Designing an antibody Fv against a Roadblock/LC7 domain-containing protein

The target is a Roadblock/LC7 domain-containing protein from a Candidatus Lokiarchaeota archaeon.

Target sequence: MTDIEGIYIINNSGELIFQQENVDENSKSFDPNYLSNFFATLETIAHKIGEDEVRIMDLGENKFFLTKDKITNIEFILKCNKNVKSKKVFQALTNIVNIFIQIFTGNFNSPEKIKERLMTNFIEEIKEVMGESAYINYNLDFFKPG

Starting Fv: VH: EVKLLESGPGLVQPSQTLSLTCTVSGFELTLYQVSWVRQPPGKGLEWIAAIRLNGNKLYNSALKSRLSINRDTSKSQVFLKMNSLQTEDTAIYFCTRSIASLTLDYWGPGTMVTVSS VL: DIQMTQSPPSLSASLGDKVTITCQASQDLLFREAWYQQKPGKAPRQLIRYVEILDLGTPSRFSGSGSGRDFSFSISNVASEDIASYYCLQGRKTYTFGAGTKLEIK

Folding the sequences together gives this model.
């Protein structure tokens, strides 16, 4: 059982490439552009924790933890309820970043068939951190041409 | 720098209990799984146990009744106990880490355990 | 438990040869299969993860393929530094190594 409510991954162009919700939501996914804009706004107002690159935004009932991988510029965002301890969420975020980078390194531009298999494995590997999901949506456009 | 180092008794007698320690540095045990893998002389690799980043424990089913894995995260140590040793338990014992299930990315040099009367 | 049947147990090759090692699992692995190299007196080193994905630092002459229960590992253009034992690993349900393949140069 985890108090982590969702994870969102944003590519280097600011587009949502992965969404997982652990809590039940009404019928269907949000518009990816709406989510991308929402998280871009959160990044501008979130504040850093110490000297690391993790940023936090507290919205009352929910907290968002945001970090960006220095090499890929891919951004990782965890949504959690207000009562969760920040250290637990930071550890979960760090684990998910490491799992994602370890699985996809060398294959961000591989054929769609390969990336699909890697995404399936990513989803399975993060279950220990996230638990079972209520909803998952993703695309495989990890990078946009310059 | 990521390092793992096994330590143990070297020579033990049949029916005794083996106690091994894996001392790690360069990473936190709450962020990585640690596994024990053994290799009898001249033979192949056998995975025997793991402790996950959240503390959950996994055991090789053929050995499970004789095994116990534990850790002390504050000391960066993982412990393996194996009861009722037999000569067939003679092997080099390695500890290794992973974060994803197939990425045993760093290994210790191994420690030799000889079970002999 | 998932059994891994690796063959052959040993290989002799000339420099520049292509060699192939196979593993058969008793159950579908859902891509959770890897390959390890172990040189004498050393700890194993992972070469390939998730059937066909080369780890960082693995030369491109190494390759993996397969699906379901049947997997293969190949070295093209065998070099003297490739003298080692090679093991497949399943990671779907705990872990099982194959019995290993010892590669020697003629």
């Amino acid at each position: 059982m985890t108090d982590i409510e969702g994870i969102y991954i944003i590519n280097n162009s600011g587009e949502l490439i992965f969404q997982q919700e652990n809590v039940d939501e009404n019928s269907k996914s949000f518009d990816p552009n709406y989510l991308s804009n929402f998280f871009a706004t959160l990044e501008t107002i979130a504040h850093k924790i110490g000297e690391d690159e993790v940023r936090i935004m507290d919205l009352g009932e929910n907290k968002f933890f945001l970090t960006k991988d220095k090499i890929t510029n891919i951004e990782f965002i965890l949504k959690c309820n207000k009562n969760v301890k920040s250290k637990k969420v930071f550890q979960a975020l760090t684990n998910i970043v490491n799992i994602f980078i370890q699985i996809f390194t060398g294959n961000f531009n591989s054929p769609e068939k390969i990336k699909e298999r890697l995404m399936t494995n990513f989803i399975e590997e993060i279950k220990e951190v996230m638990g079972e999901s209520a909803y998952i949506n993703y695309n495989l456009d990890f990078f946009k041409p310059g | 720098e990521v390092k793992l180092l096994e330590s143990g008794p070297g020579l033990v007698q049949p029916s005794q209990t083996l106690s091994l320690t894996c001392t790690v540095s360069g990473f936190e045990l709450t962020l990585y799984q640690v596994s024990w893998v053994r290799q009898p002389p001249g033979k192949g690799l056998e995975w025997i146990a793991a402790i996950r980043l959240n503390g959950n424990k996994l055991y090789n089913s053929a050995l499970k009744s004789r095994l116990s894995i534990n850790r002390d995260t504050s000391k960066s140590q993982v412990f393996l106990k194996m009861n009722s040793l037999q000569t067939e338990d003679t092997a080099i014992y390695f500890c290794t880490r992973s974060i994803a299930s197939l990425t045993l990315d760093y290994w210790g040099p191994g420690t030799m355990v000889t079970v002999s009367s | 438990d998932i059994q891994m049947t690796q063959s052959p147990p040993s290989l002799s090759a000339s420099l520049g040869d292509k060699v192939t090692i196979t593993c058969q699992a008793s159950q579908d692995l859902l891509f959770r299969e890897a390959w390890y190299q172990q040189k004498p007196g050393k700890a194993p080193r992972q070469l390939i993860r998730y059937v066909e994905i080369l780890d960082l630092g693995t030369p491109s002459r190494f390759s993996g393929s397969g699906s379901g229960r049947d997997f293969s590992f190949s070295i093209s253009n065998v070099a003297s530094e490739d003298i080692a034992s090679y093991y497949c690993l399943q990671g779907r349900k705990t872990y099982t190594f194959g019995a290993g393949t010892k590669l020697e140069i003629k």

The site is mostly helical. One stretch runs from Q91 to F104, a loop carries T105 and N107, and a second, highly charged stretch runs from K113 to V129. Binder residues are marked HC (heavy chain) or LC (light chain), and unmarked residues belong to the target. Numbering is sequential along each chain.

Every structure and every verdict on binding here is computed, with no experimental measurement behind it. Each design is compared with the working design, the best so far, which is initially the starting Fv.

Design 1. HC L31F with LC F31D ranks better and becomes the working design. In CDR-H1, leucine only grazes Q91 and N95, whereas the larger phenylalanine packs against Q91 and T94. In CDR-L1, a ring resting on R117 gives way to an aspartate that forms a salt bridge with it. Both changes make chemical sense, but their shares of the gain cannot be separated.

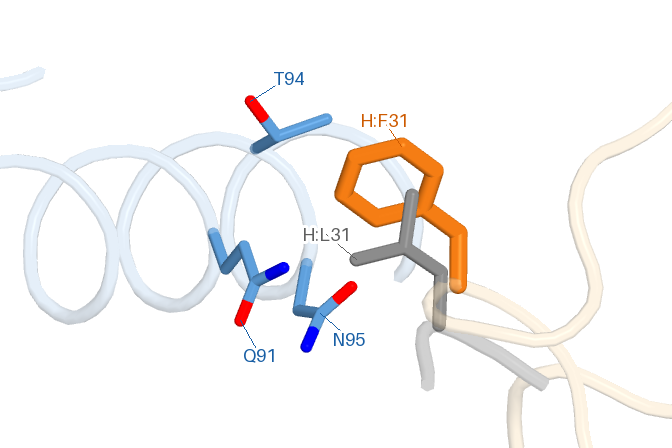
HC L31F beside Q91, T94 and N95, with the old side chain gray, the new one orange and target residues blue. These views use one predicted model apiece and draw its polar contacts as dashes; the description keeps to bonds found in a majority of the models.

Design 2. HC L53V/A100S/S101V ranks worse and is dropped. In the working design, HC L53 in CDR-H2 lies against N95, while in CDR-H3, HC A100 packs on E125 and HC S101 hydrogen-bonds to it. Valine lacks serine's hydroxyl, which may matter beside a glutamate, but the variant has no reliable pose in which to check this.

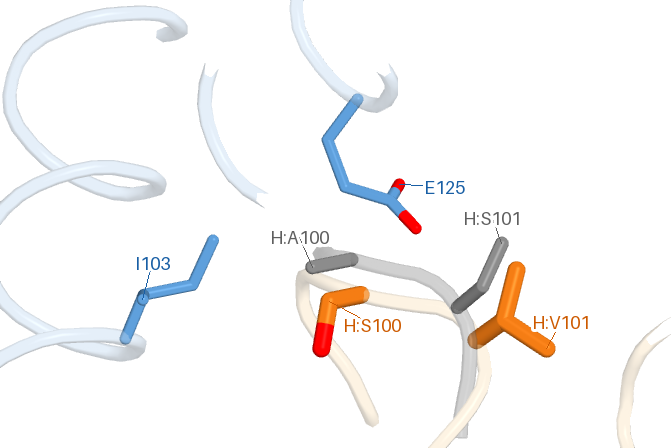
HC A100S/S101V with target I103 and E125.

Design 3. HC F31H ranks about the same, so phenylalanine stays. The smaller, more polar ring keeps the contact with T94 and loses that with Q91. Elsewhere, HC N54 recovers a hydrogen bond to E128 seen in the starting Fv. Either ring seems acceptable here.

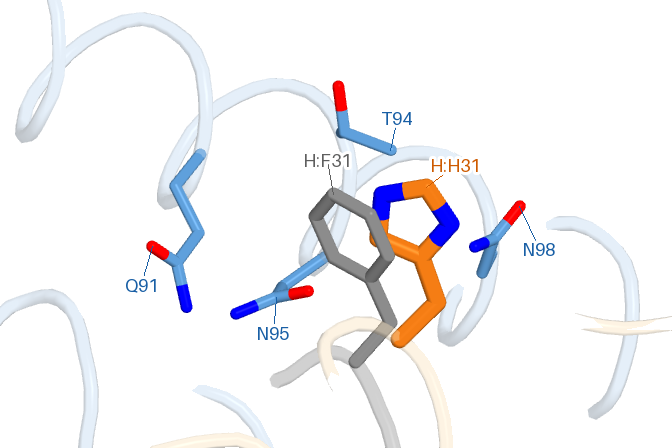
HC F31H with target Q91, T94, N95 and N98.

Design 4. HC F31L/S101D with LC Y50G ranks far worse and is discarded. It removes the ring on Q91 and T94, puts an acid where serine bonds to E125, and strips away the CDR-L2 tyrosine that packs on N121. Charge repulsion and lost packing are both plausible causes, though no convincing complex is modelled.

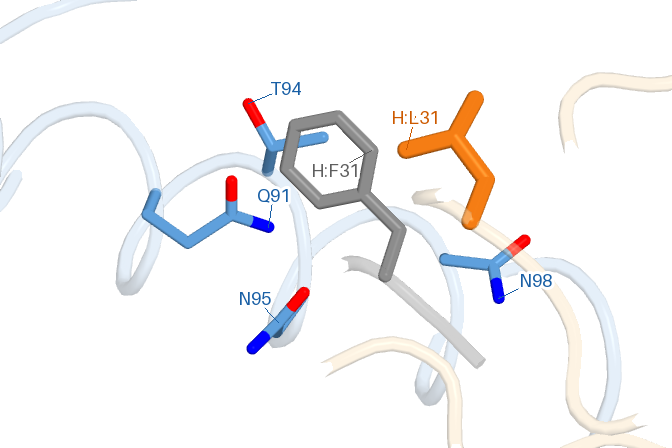
HC F31L with target Q91, T94, N95 and N98.

Design 5. With LC L30F/R32I, the Fv ranks far worse, and neither substitution is kept. In CDR-L1, LC L30 only brushes N121, but LC R32 packs on E124 and forms a salt bridge with E125. Isoleucine cannot pair with an acid, and phenylalanine adds bulk nearby. The pose is too uncertain to say which matters more.

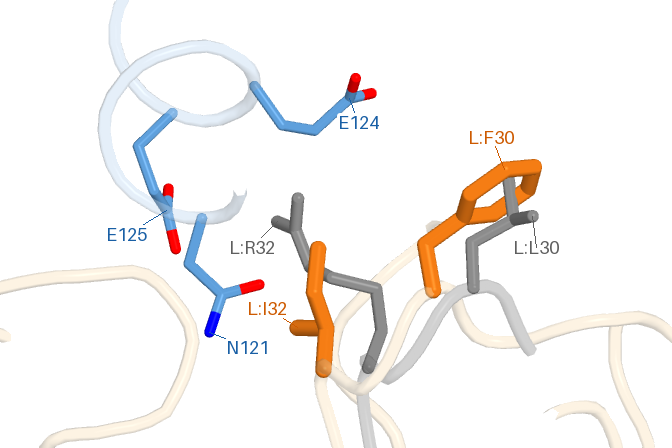
LC L30F/R32I with target N121, E124 and E125.

Design 6. HC S101K ranks better and is carried forward. Lysine keeps the backbone hydrogen bond to E125 and replaces serine's side-chain bond with packing. HC A100 gains a backbone hydrogen bond to Q102, and HC N54 bonds to E128 again. A positive charge should suit this acidic patch, but the lysine makes no salt bridge in the model, so the benefit may come partly from how the loops settle.

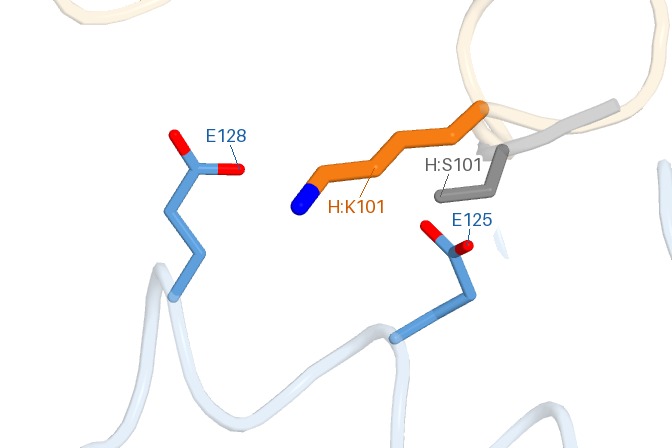
HC S101K with target E125 and E128.

Design 7. HC A100S ranks far worse, and alanine remains. Its methyl group packs against I103 and E125 while its backbone bonds to Q102. Serine adds only a hydroxyl, yet the Fv can no longer be placed with confidence. A polar group may be a poor neighbor for the nonpolar I103.

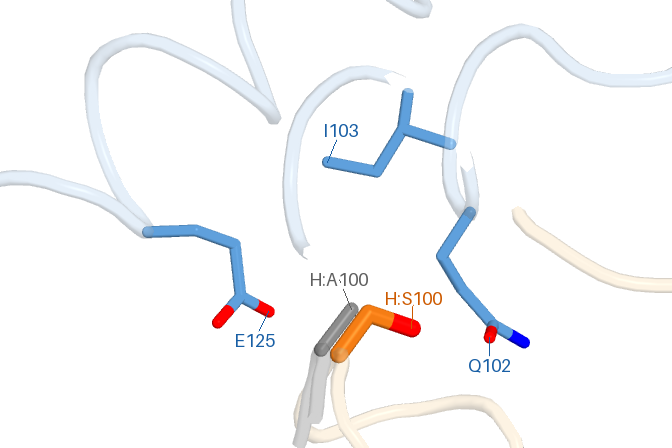
HC A100S with target Q102, I103 and E125.

Design 8. HC Y32F leaves the ranking essentially unchanged and is not adopted. Both rings make only glancing contact with N98, so the tyrosine hydroxyl appears to contribute little. LC Y50 picks up a backbone hydrogen bond to R117, without a clear overall benefit.

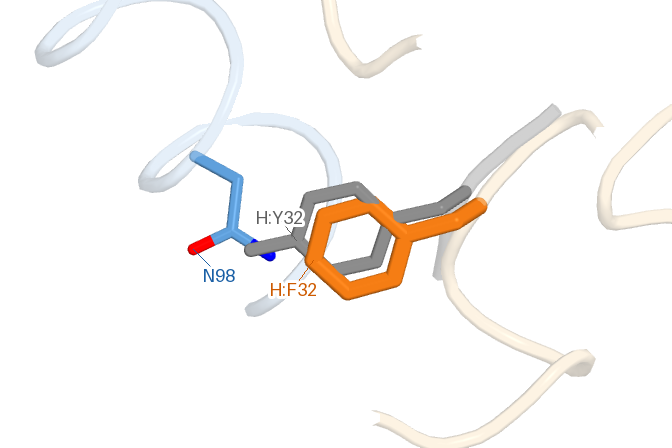
HC Y32F with target N98.

Design 9. LC E52P ranks far worse and is set aside. This CDR-L2 glutamate packs on I114 and R117 and forms a salt bridge with the arginine. Proline removes the charge and constrains the backbone. Either effect could explain the result, and no dependable pose emerges to distinguish them.

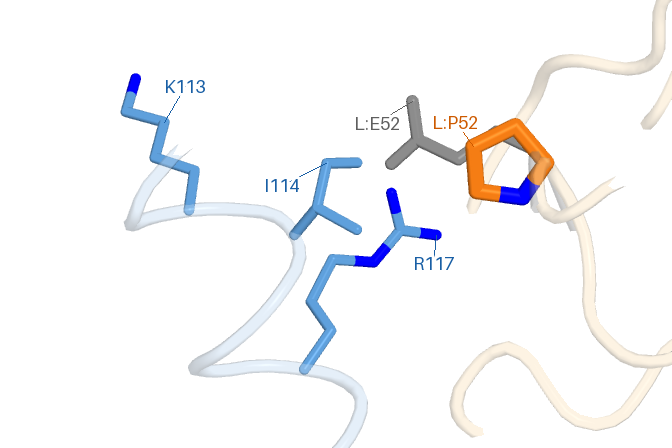
LC E52P with target K113, I114 and R117.

Design 10. The pair HC R52W/I99V ranks far worse, leaving the working design as it is. Tryptophan packs against E128 but cannot replace the salt bridge made by the CDR-H2 arginine, and HC N54 also loses its bond to E128. In CDR-H3, the shorter valine still touches N98 and Q102 but not target I99. The loss of polar partners for E128 is the likelier cause, although neither substitution is tested alone.

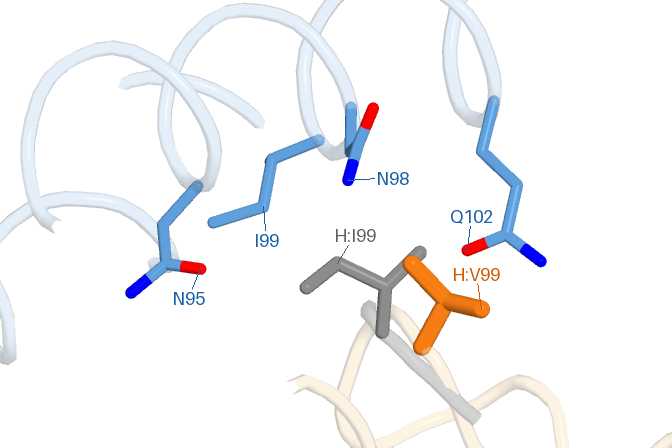
HC I99V with target N95, N98, I99 and Q102.

Design 11. HC A100Q also ranks far worse and is not retained. A long, polar side chain replaces the methyl group next to I103 and E125, and the model finds no trustworthy arrangement. Together with the serine result, this suggests that the position needs something small and nonpolar.

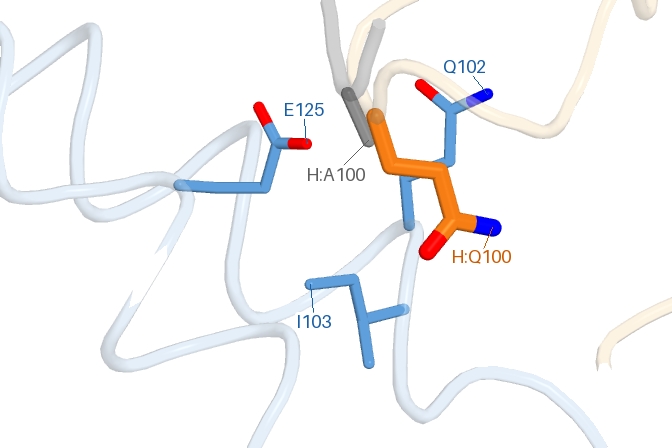
HC A100Q with target Q102, I103 and E125.

Design 12. On its own, HC L53V ranks worse, so leucine stays. Leucine packs on N95, which the shorter valine hardly reaches, and the backbone bond from HC A100 to Q102 disappears. Reach seems to matter here, and this substitution may account for some of the loss in design 2.

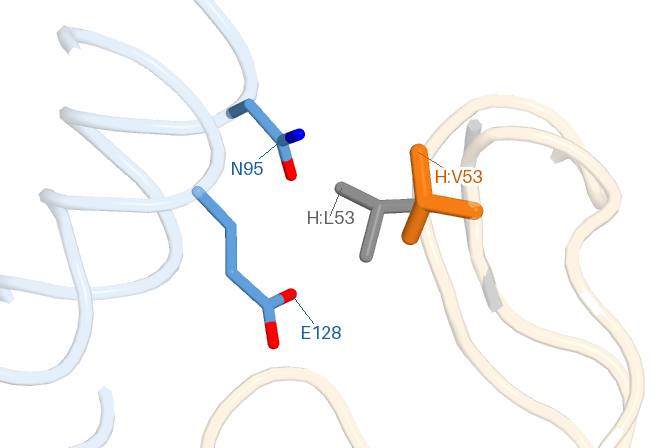
HC L53V with target N95 and E128.

Design 13. Combining HC N54K with LC R49Q ranks far worse, and both are dropped. HC N54 hydrogen-bonds to E128, while LC R49, a framework residue, bonds to the backbone of I103 and T105. Glutamine is shorter and uncharged, so it may fail to reach that backbone. Lysine might seem suited to E128, but without a credible pose neither substitution can be cleared or blamed.

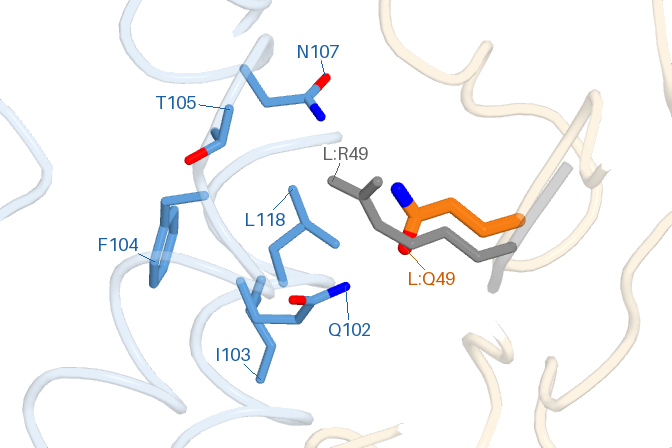
LC R49Q with target Q102, I103, F104, T105, N107 and L118.

Design 14. HC L53Y/I99V with LC R32K ranks better and takes over as the working design. Tyrosine keeps leucine's contact with N95, extends the packing to E128 and V129, and hydrogen-bonds to E128. Valine now touches N98, I99 and Q102, just as isoleucine does, which strengthens the suspicion against HC R52W in design 10. LC R32, by this stage only packing on E124, becomes a lysine that hydrogen-bonds to N121, and LC Y50 gains a backbone bond to R117. The tyrosine's reach is an appealing explanation, but the credit belongs to the combination.

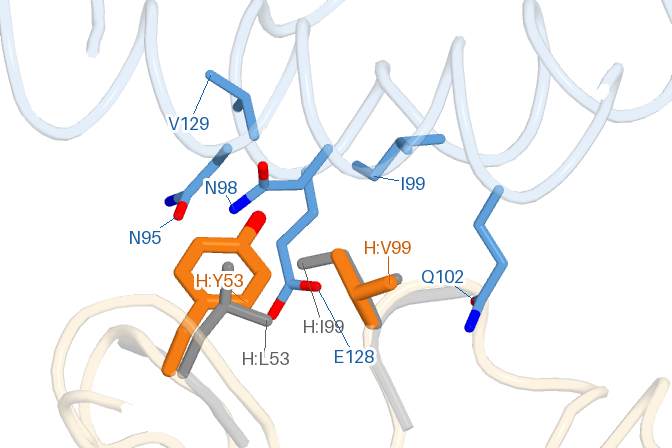
HC L53Y/I99V with target N95, N98, I99, Q102, E128 and V129.

Design 15. HC A100S with LC L30K ranks worse and is not kept. This time serine can be modelled at the interface: it retains the backbone bond to Q102, packs on that residue and hydrogen-bonds to E125, but loses alanine's contact with I103. LC K30, like leucine, only skims N121. In light of design 7, the serine is the likelier culprit, its new bond perhaps failing to make up for the lost nonpolar packing.

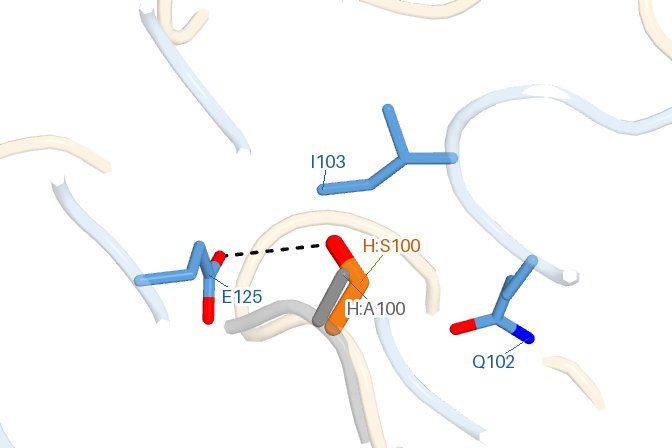
HC A100S with target Q102, I103 and E125.

The best overall is design 14, which ranks far better than the starting Fv and has a confidently predicted interface. It carries HC L31F/L53Y/I99V/S101K and LC F31D/R32K.

Final Fv: VH: EVKLLESGPGLVQPSQTLSLTCTVSGFELTFYQVSWVRQPPGKGLEWIAAIRYNGNKLYNSALKSRLSINRDTSKSQVFLKMNSLQTEDTAIYFCTRSVAKLTLDYWGPGTMVTVSS VL: DIQMTQSPPSLSASLGDKVTITCQASQDLLDKEAWYQQKPGKAPRQLIRYVEILDLGTPSRFSGSGSGRDFSFSISNVASEDIASYYCLQGRKTYTFGAGTKLEIK

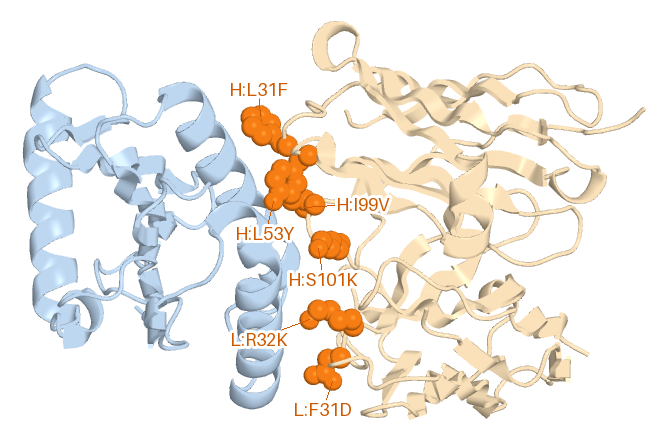
The final complex, with the target pale blue, the binder pale orange and side chains that differ from the start as orange spheres.

The predictions favor a binder that matches the charges along the second helical stretch. Around E125 and E128, they favor arginine at HC 52, lysine at HC 101 and a hydrogen-bonding asparagine at HC 54. R117 is met by acids at LC 31 and LC 52. Nearby, LC K32 bonds to N121, LC Y50 packs on L118 and N121, and LC I53 covers I114 and L118. LC R49 holds the backbone of I103 and T105. Several of these preferences rest on combined substitutions or on contacts alone.

Along the first stretch, the predictions favor matching side-chain size to the space available: a ring at HC 31 against T94, a long residue such as tyrosine at HC 53 reaching from N95 to V129, valine or isoleucine at HC 99, and alanine at HC 100 against I103. HC T103 and HC D105 add contacts with Q102. The clearest things to avoid are a polar or bulky residue at HC 100, a shortened side chain at HC 53 and proline at LC 52. Replacing a charged partner of R117, E125 or E128 with a nonpolar residue also consistently accompanies a worse ranking.